# Reading the interface between a minibinder and a YicC family protein

A lone tyrosine sits amid the helices of this site on a YicC family protein from Bacteroidota. Around it lie leucines, phenylalanines and an isoleucine, mixed with charged side chains, most of them acidic.

Target sequence: MLRSMTGFGRVQAMVGSSTVSVMVRTLNNKQLDLSVKTPFRYRERENQIRDIASRVLVRGKVDINVTIEDQTGADASVNHSLAEKYYHELSLLSDNLGLKKPENWMEILIRLPEVVGYGNPVVEEEEWTALFALVQKACDETDAFRLQEGSVLEADLMKHLDIIGSLLPEIEKLDPERKVQVRERLVKELQQAQLDVKTDESRLEQELFYYIDKFDINEEKVRLAKHIEYFRTTLNQGDSEPAGKKLGFISQEMGREINTLGNKSNFFEIQKRVVVMKDELEKIKEQLANIM

Starting minibinder: SRRRRRKRRLRALLRRLMKRLIEFLEEYDDDARAEDVRGMLAAVEDGGIDLQDLFRIIIDLIEIIEELHATNPDFAEFFARFREEFRRR

Predicted starting complex, target first:
Amino acid sequence: MLRSMTGFGRVQAMVGSSTVSVMVRTLNNKQLDLSVKTPFRYRERENQIRDIASRVLVRGKVDINVTIEDQTGADASVNHSLAEKYYHELSLLSDNLGLKKPENWMEILIRLPEVVGYGNPVVEEEEWTALFALVQKACDETDAFRLQEGSVLEADLMKHLDIIGSLLPEIEKLDPERKVQVRERLVKELQQAQLDVKTDESRLEQELFYYIDKFDINEEKVRLAKHIEYFRTTLNQGDSEPAGKKLGFISQEMGREINTLGNKSNFFEIQKRVVVMKDELEKIKEQLANIM
Amino acid sequence: SRRRRRKRRLRALLRRLMKRLIEFLEEYDDDARAEDVRGMLAAVEDGGIDLQDLFRIIIDLIEIIEELHATNPDFAEFFARFREEFRRR
Repeated sequence: MLRSMTGFGRVQAMVGSSTVSVMVRTLNNKQLDLSVKTPFRYRERENQIRDIASRVLVRGKVDINVTIEDQTGADASVNHSLAEKYYHELSLLSDNLGLKKPENWMEILIRLPEVVGYGNPVVEEEEWTALFALVQKACDETDAFRLQEGSVLEADLMKHLDIIGSLLPEIEKLDPERKVQVRERLVKELQQAQLDVKTDESRLEQELFYYIDKFDINEEKVRLAKHIEYFRTTLNQGDSEPAGKKLGFISQEMGREINTLGNKSNFFEIQKRVVVMKDELEKIKEQLANIM
Repeated sequence: SRRRRRKRRLRALLRRLMKRLIEFLEEYDDDARAEDVRGMLAAVEDGGIDLQDLFRIIIDLIEIIEELHATNPDFAEFFARFREEFRRR
């Protein structure tokens, strides 16, 4: 089964006394690039969150955001010591400047840096277990999204591959006409060589070489058909890593044979099919970048 | 000299093609056509053959090549190997 590099998962549950949300997003990257944002309450064991994500998601740019949804200051406290220090210093400054006493000292103080802060919460092991289960579930949903998107990519790749494959029988039907044209060119050039006083054996050699070089495209047709089947087989077995890299190599081999078919064919109807093959192959190559 | 050298180049190509075809035909027990190609080879090796005769031999070889392509599934690989040897000249 193919996996897309793109993934998304979001889960929510009660963890301890709060509703906790975990959101996971993945994008394409050659290696695992893991960014984890955790609230202060859970930061002590962020490494276990990273371990879970690494095991499930394996590769890509992964963003994990853990949020306590109903945290309305439950862990917040006022630093009385700091507030008193600010009050004392500002009062001294106010007296020195001859200013009237403010009516709103509490409003001023709670806005000053670090006066409102968070304590150091104790998180019970049962709460940790629930958090890690929620993270696991979010990562599993993200992987399921990767598989679902991977199935869409697989279908699109197969569609383009089938178009390329369907053009091979058409080329086979056209090839007899092409071969006649190649032969007739040689016969015509040989006949003109008999009539042209300046023509010699060097011209015959050149035309025979052209015939030898251009007459047979059967190897290229057979190799392309084999590469198409190898691509198809690899796509159907795509739960082994790294499928995207292997498919990339096969697509390059396909391109080589398609290009050779085009280069050997001086026959308009075959060249039309080759152009379509090239276009479909480029669509395949573009989509392979999104496969794990 | 120069005229002999030009005949030698085309004739060398034809001798190589004919020798390879003979080997292929004999491998597939087509002794009748192998003998026909041997006759052509002998004619090319005879120093008196002219351009019209070379033209006729080329046409006869093409007919054999095209028939082998149509009837022998192994010929395509053989011809590809010959084509590669030929390009290296």

Every structure here is a prediction, and every verdict on binding comes from those models rather than from experiment. Mutations always belong to the 89-residue binder, while residues numbered 180 and above are the target's. Each mutant is built on the best design so far and compared with it.

## Helices 3 and 4 and the N-terminal loop

What happens with L51A+A76P, which alters the binder's helices 3 and 4?

Result: The mutant is predicted to bind more tightly, and both mutations are kept. L51 rests against the target's E201 and L204, whereas alanine has no lasting partner. Position 76 only grazes the target before and after. These contacts do not explain the gain.

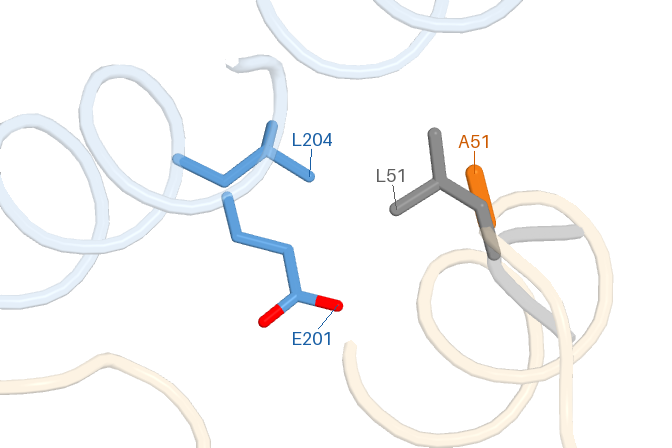
L51A beside target E201 and L204, with the old side chain gray, the new one orange and target residues blue. Only one of the repeated predictions is pictured each time, with dashes for its possible hydrogen bonds; only those that persist from model to model count as bonds in the text.

How does R8L+F55D fare, with one mutation in the loop and one in helix 3?

Result: Predicted affinity is lower. Position 8 has no stable contact in either form. D55 still meets the target's L190 and adds a hydrogen bond to Q194, but that may not repay the cost of pulling a carboxylate out of water beside a leucine.

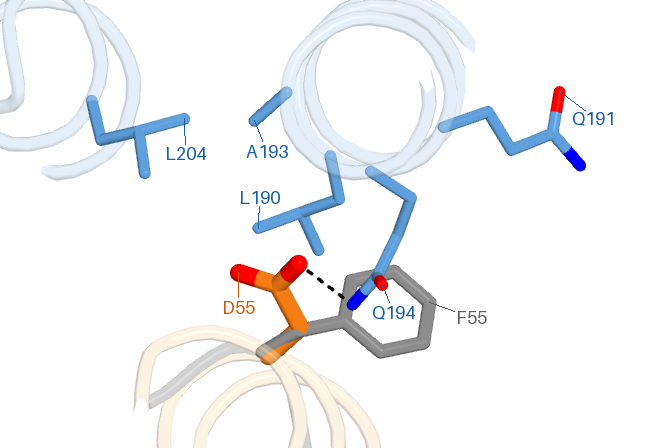
F55D with target L190, Q191, A193, Q194 and L204.

What about L54F+R83L, which introduces two hydrophobic side chains?

Result: The calculation strongly disfavors it. No reliable bound arrangement emerges, so the new contacts are unknown. L54 only brushes the target, while R83 lies against I212 and D213 and pairs with E219. Losing the arginine may matter, but so may the bulk of F54.

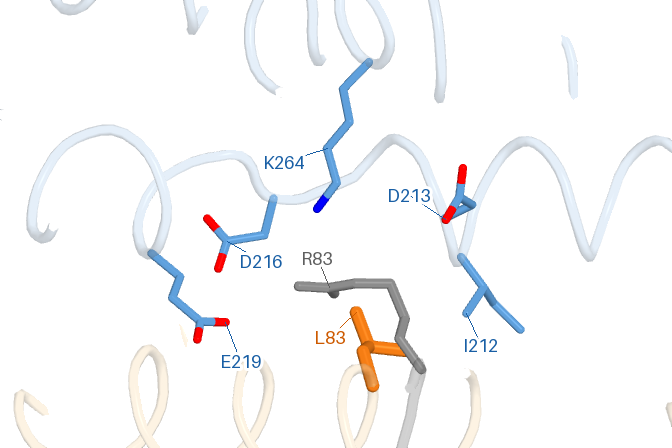
R83L with target I212, D213, D216, E219 and K264.

What does R9N+F86M do, near opposite ends of the binder?

Result: It is predicted to strengthen binding and becomes the best design so far. Position 9 skims the target's E205 either way. M86 retains the contact with F209 and also reaches I212, suggesting that a flexible chain fits this patch better than a rigid ring, although R9N may contribute.

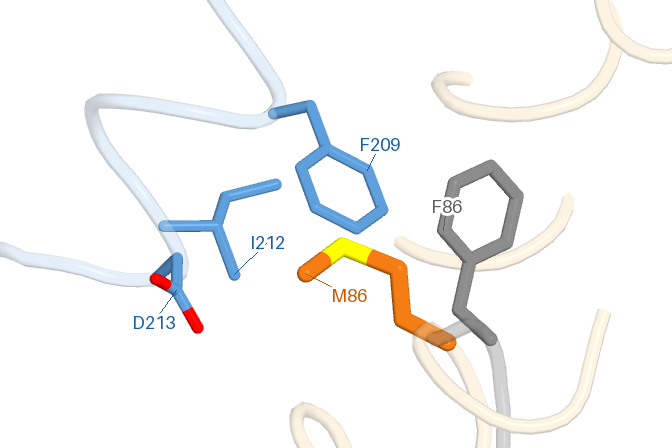
F86M with target F209, I212 and D213.

## The surface around the target's L190 and L208

Where does K7H+I59Y lead?

Result: Predicted affinity is about the same, and neither mutation is kept. Loop position 7 stays unengaged. In helix 3, Y59 touches the target's V187 as well as L190, but the binder's F55 loses L190 and R83 loses a hydrogen bond to the I212 backbone. Gains and losses may cancel.

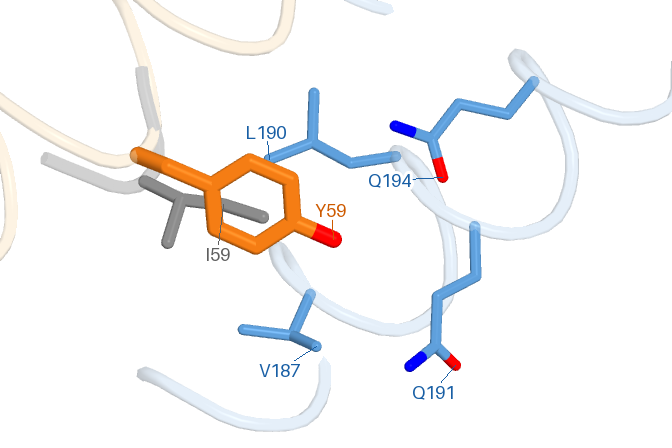
I59Y with target V187, L190, Q191 and Q194.

What follows from F55I+E66V, both on helix 3?

Result: This mutant is predicted to bind much more weakly. I55 preserves most of the phenylalanine's contacts, missing the target's T199. V66 stays against F215 but cannot form the glutamate's salt bridge to R183 or its hydrogen bond to Y211. Those polar losses are a plausible cause, though the mutations are not tested separately.

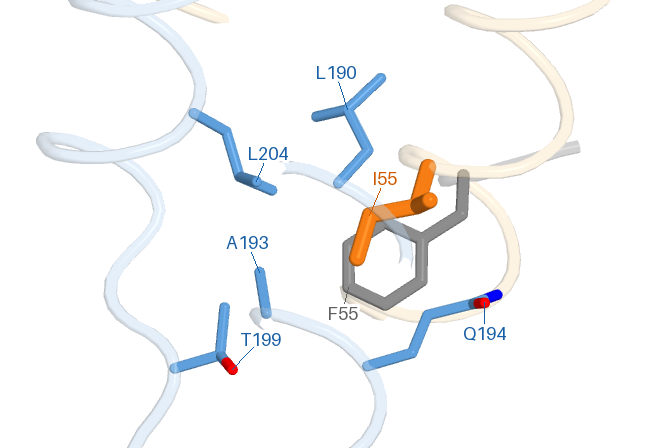
F55I with target L190, A193, Q194, T199 and L204.

How does the design respond to L13Y+I62V, which enlarges one side chain and shortens another?

Result: Predicted affinity is far lower. On helix 1, Y13 keeps the target's L208 and F209 but gives up E205 and I212. On helix 3, V62 retains Y211 but no longer reaches R183 or L186. The binder's F82 and M86 also lose contacts, so the disturbance appears to spread to helix 4.

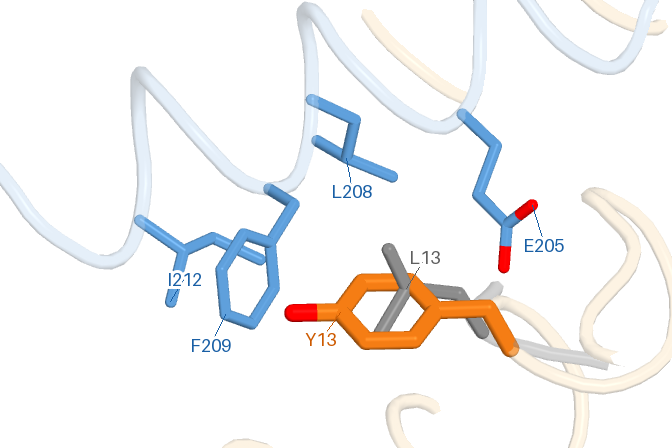
L13Y with target E205, L208, F209 and I212.

And L10F+I58K, on the same two helices?

Result: It is heavily disfavored by the calculation, which cannot place the binder with confidence. Beforehand, L10 nestles among the target's E201, L204 and E205, and I58 leans on L190. A ring might crowd the first spot, and a lysine would bring charge into the second.

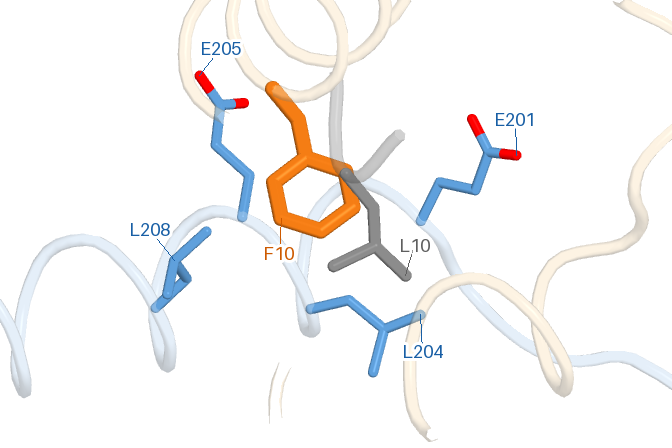
L10F with target E201, L204, E205 and L208.

What if F55A+F82N replaces two aromatic rings?

Result: The pair is predicted to weaken binding. F55 spans the target's L190, A193, Q194, T199 and L204, whereas alanine reaches only L190. On helix 4, N82 lets go of I212. New hydrogen bonds to the target's backbone appear elsewhere, but apparently cannot replace the lost hydrophobic cover.

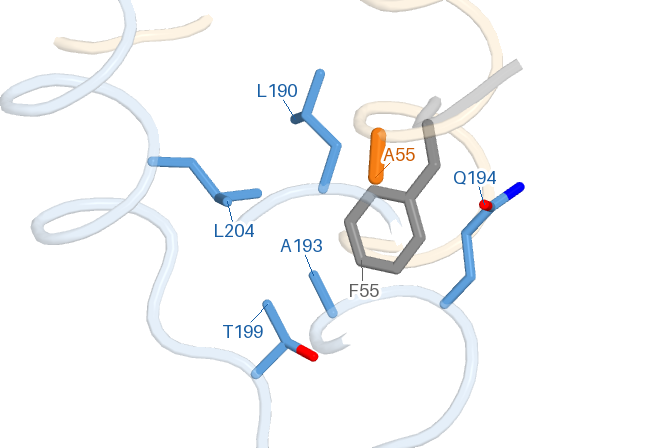
F55A with target L190, A193, Q194, T199 and L204.

## The acidic edges at the target's E201 and E219

What comes of R11T+A51L, which alters helix 1 and returns leucine to position 51?

Result: The mutant is predicted to bind more weakly. Threonine drops the salt bridge from R11 to the target's E201. L51 finds no steady partner, and the binder's F55 loses T199. This agrees with the earlier gain that accompanies L51A, although the missing salt bridge could also explain it.

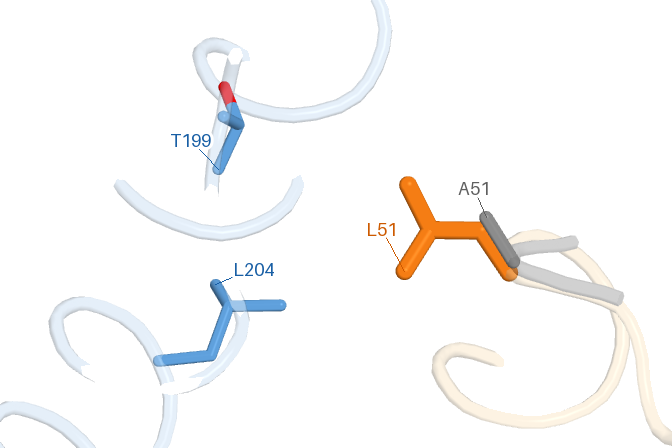
A51L with target T199 and L204.

How about P76S+R83E, which removes a proline and reverses a charge in helix 4?

Result: The calculation favors it, and both mutations join the best design so far. Where proline hardly meets the target, S76 hydrogen-bonds to N218 and rests against E219. The backbone of the binder's E77 also gains a hydrogen bond to E219.

E83 gives up the arginine's contacts with I212 and D213 and its salt bridges to D216 and E219, and it sits near the like charges of D216 and E220. In exchange, repulsion from the target's K264 becomes a salt bridge. Either mutation could drive the improvement.

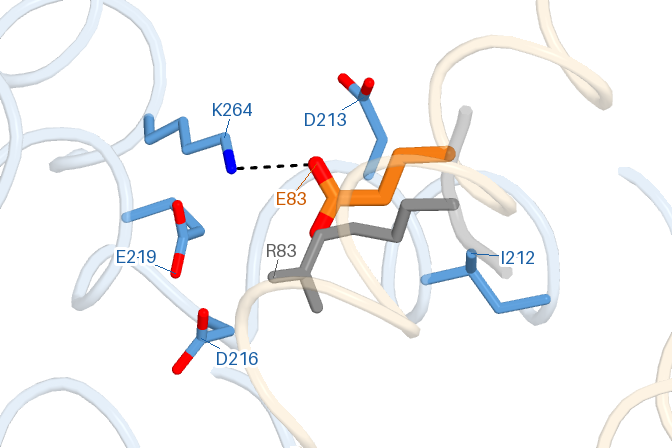
R83E with target I212, D213, D216, E219 and K264.

## Helix 1 and its neighbors in the interface

What do two aromatics on helix 1 do in R11Y+L14W?

Result: Predicted affinity is much lower. Y11 loses the salt bridge to the target's E201, while W14 meets L208 just as leucine does. Contacts shift elsewhere, with the binder's L10 leaving L204 and L13 leaving E205, so the larger rings may unseat the helix.

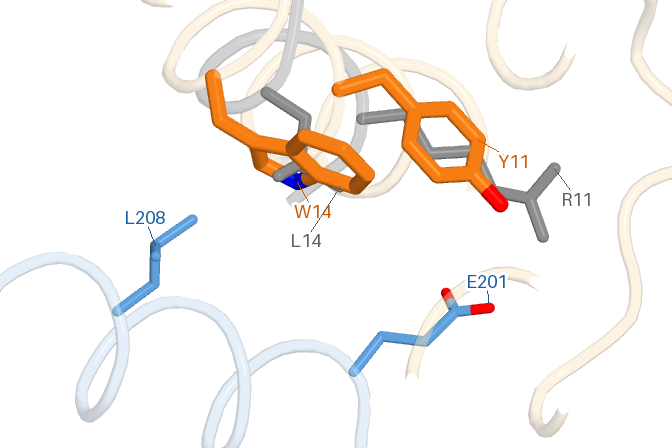
R11Y+L14W with target E201 and L208.

What is the effect of L10T+I62D, which makes two aliphatic positions polar?

Result: Binding is predicted to weaken greatly, with no trustworthy model of the complex. L10 normally covers the target's L204, and I62 lies against R183, L186 and Y211. Aspartate might seem a natural partner for R183, but this spot probably needs a hydrocarbon side chain. L10T may share the blame.

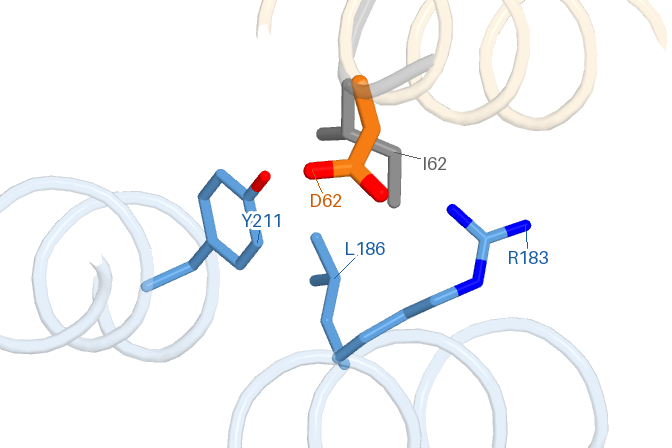
I62D laid onto the earlier design's pose, with target R183, L186 and Y211.

How does R11L+F79Y compare?

Result: It is predicted to bind far more weakly, and its placement is uncertain. Leucine cannot reproduce the ion pair between R11 and the target's E201. F79, on helix 4, sits against I212, where an added hydroxyl might be buried without a partner.

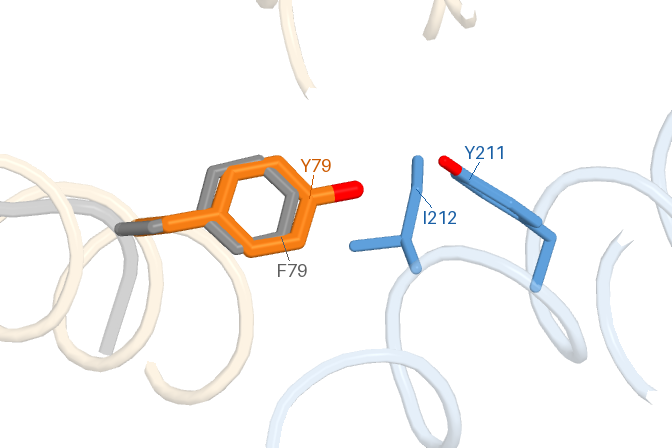
F79Y laid onto the earlier design's pose, with target Y211 and I212.

## Polar contacts across the site

What happens when E66Q+E83Q turns two acids into amides?

Result: The mutant is disfavored by the calculation. Salt bridges to the target's R183 and K264 become hydrogen bonds, and position 66 loses Y211. Q83 adds hydrogen bonds to the backbone of I212 and D213, yet the charged pairs seem to be worth more.

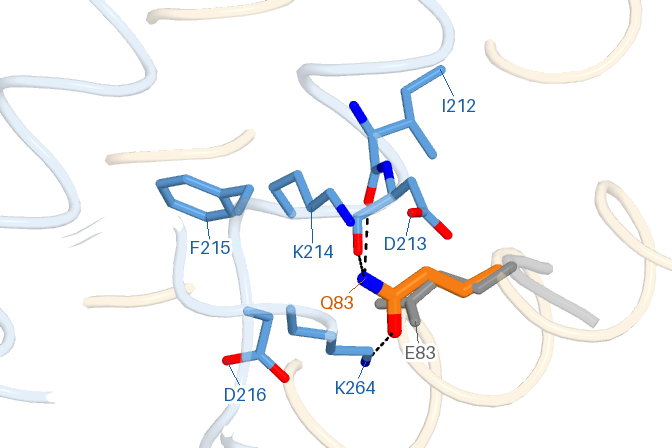
E83Q with target I212, D213, K214, F215, D216 and K264.

Which way does R8N+E66Y go?

Result: Predicted affinity is sharply lower. N8 gives up a salt bridge to the target's E205. Y66 lies against R183 and F215, but lacks the glutamate's ion pair and its hydrogen bond to Y211. As with valine and glutamine here, the missing carboxylate is a likely cost.

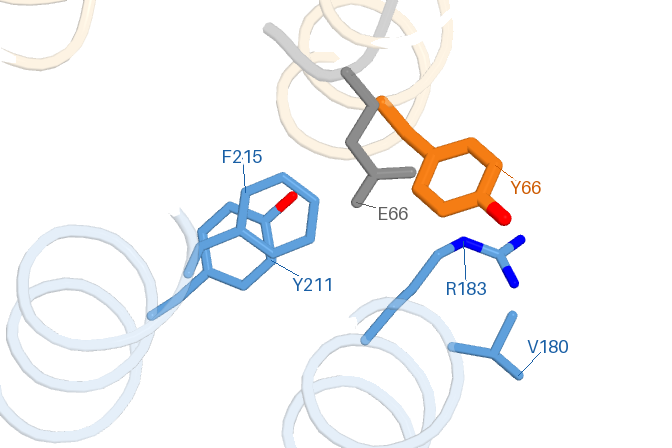
E66Y with target V180, R183, Y211 and F215.

What does R8K+E77Q bring to the loop and helix 4?

Result: Predicted binding is essentially unchanged, so the best design so far stands. K8 loses the salt bridge to the target's E205, suggesting that this pair matters little. Q77 keeps the hydrogen bond to E219, which uses the binder's backbone and so need not depend on its side chain.

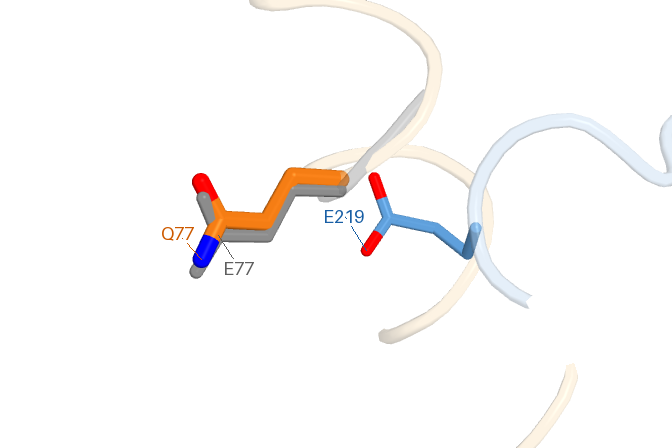
E77Q with target E219.

## The whole interface

The best design overall carries R9N+L51A+A76S+R83E+F86M and is predicted to bind far more tightly than the start, with a confidently modelled interface.

Final sequence: SRRRRRKRNLRALLRRLMKRLIEFLEEYDDDARAEDVRGMLAAVEDGGIDAQDLFRIIIDLIEIIEELHATNPDFSEFFARFEEEMRRR

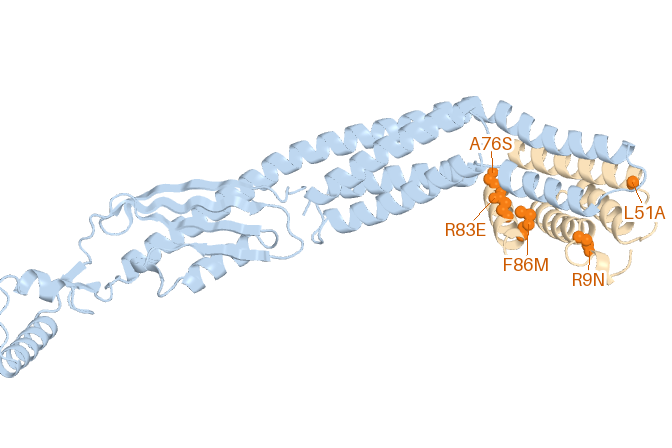
The final complex, with the target pale blue, the binder pale orange and side chains that differ from the start as orange spheres.

What, then, does this target want? The predictions favor a closely fitted hydrophobic center. The binder's L10, L13 and L14 follow the target helix from L204 to I212. F55, I58 and I59 gather around L190, I62 meets L186 and Y211, and F79, F82 and M86 cover I212.

Around that center, they favor matched polar partners: binder R11 with target E201, E66 with R183 and Y211, E83 with K264, and S76 with N218. A small residue appears to suit position 51, while positions 7, 8, 59 and 77 show some tolerance.

Because mutations come in pairs, individual preferences remain inferences. Taken together, the predictions argue against putting charge into the hydrophobic center, replacing the helix 1 leucines with aromatics, trimming F55 or I62, or removing the charges of R11 and E66.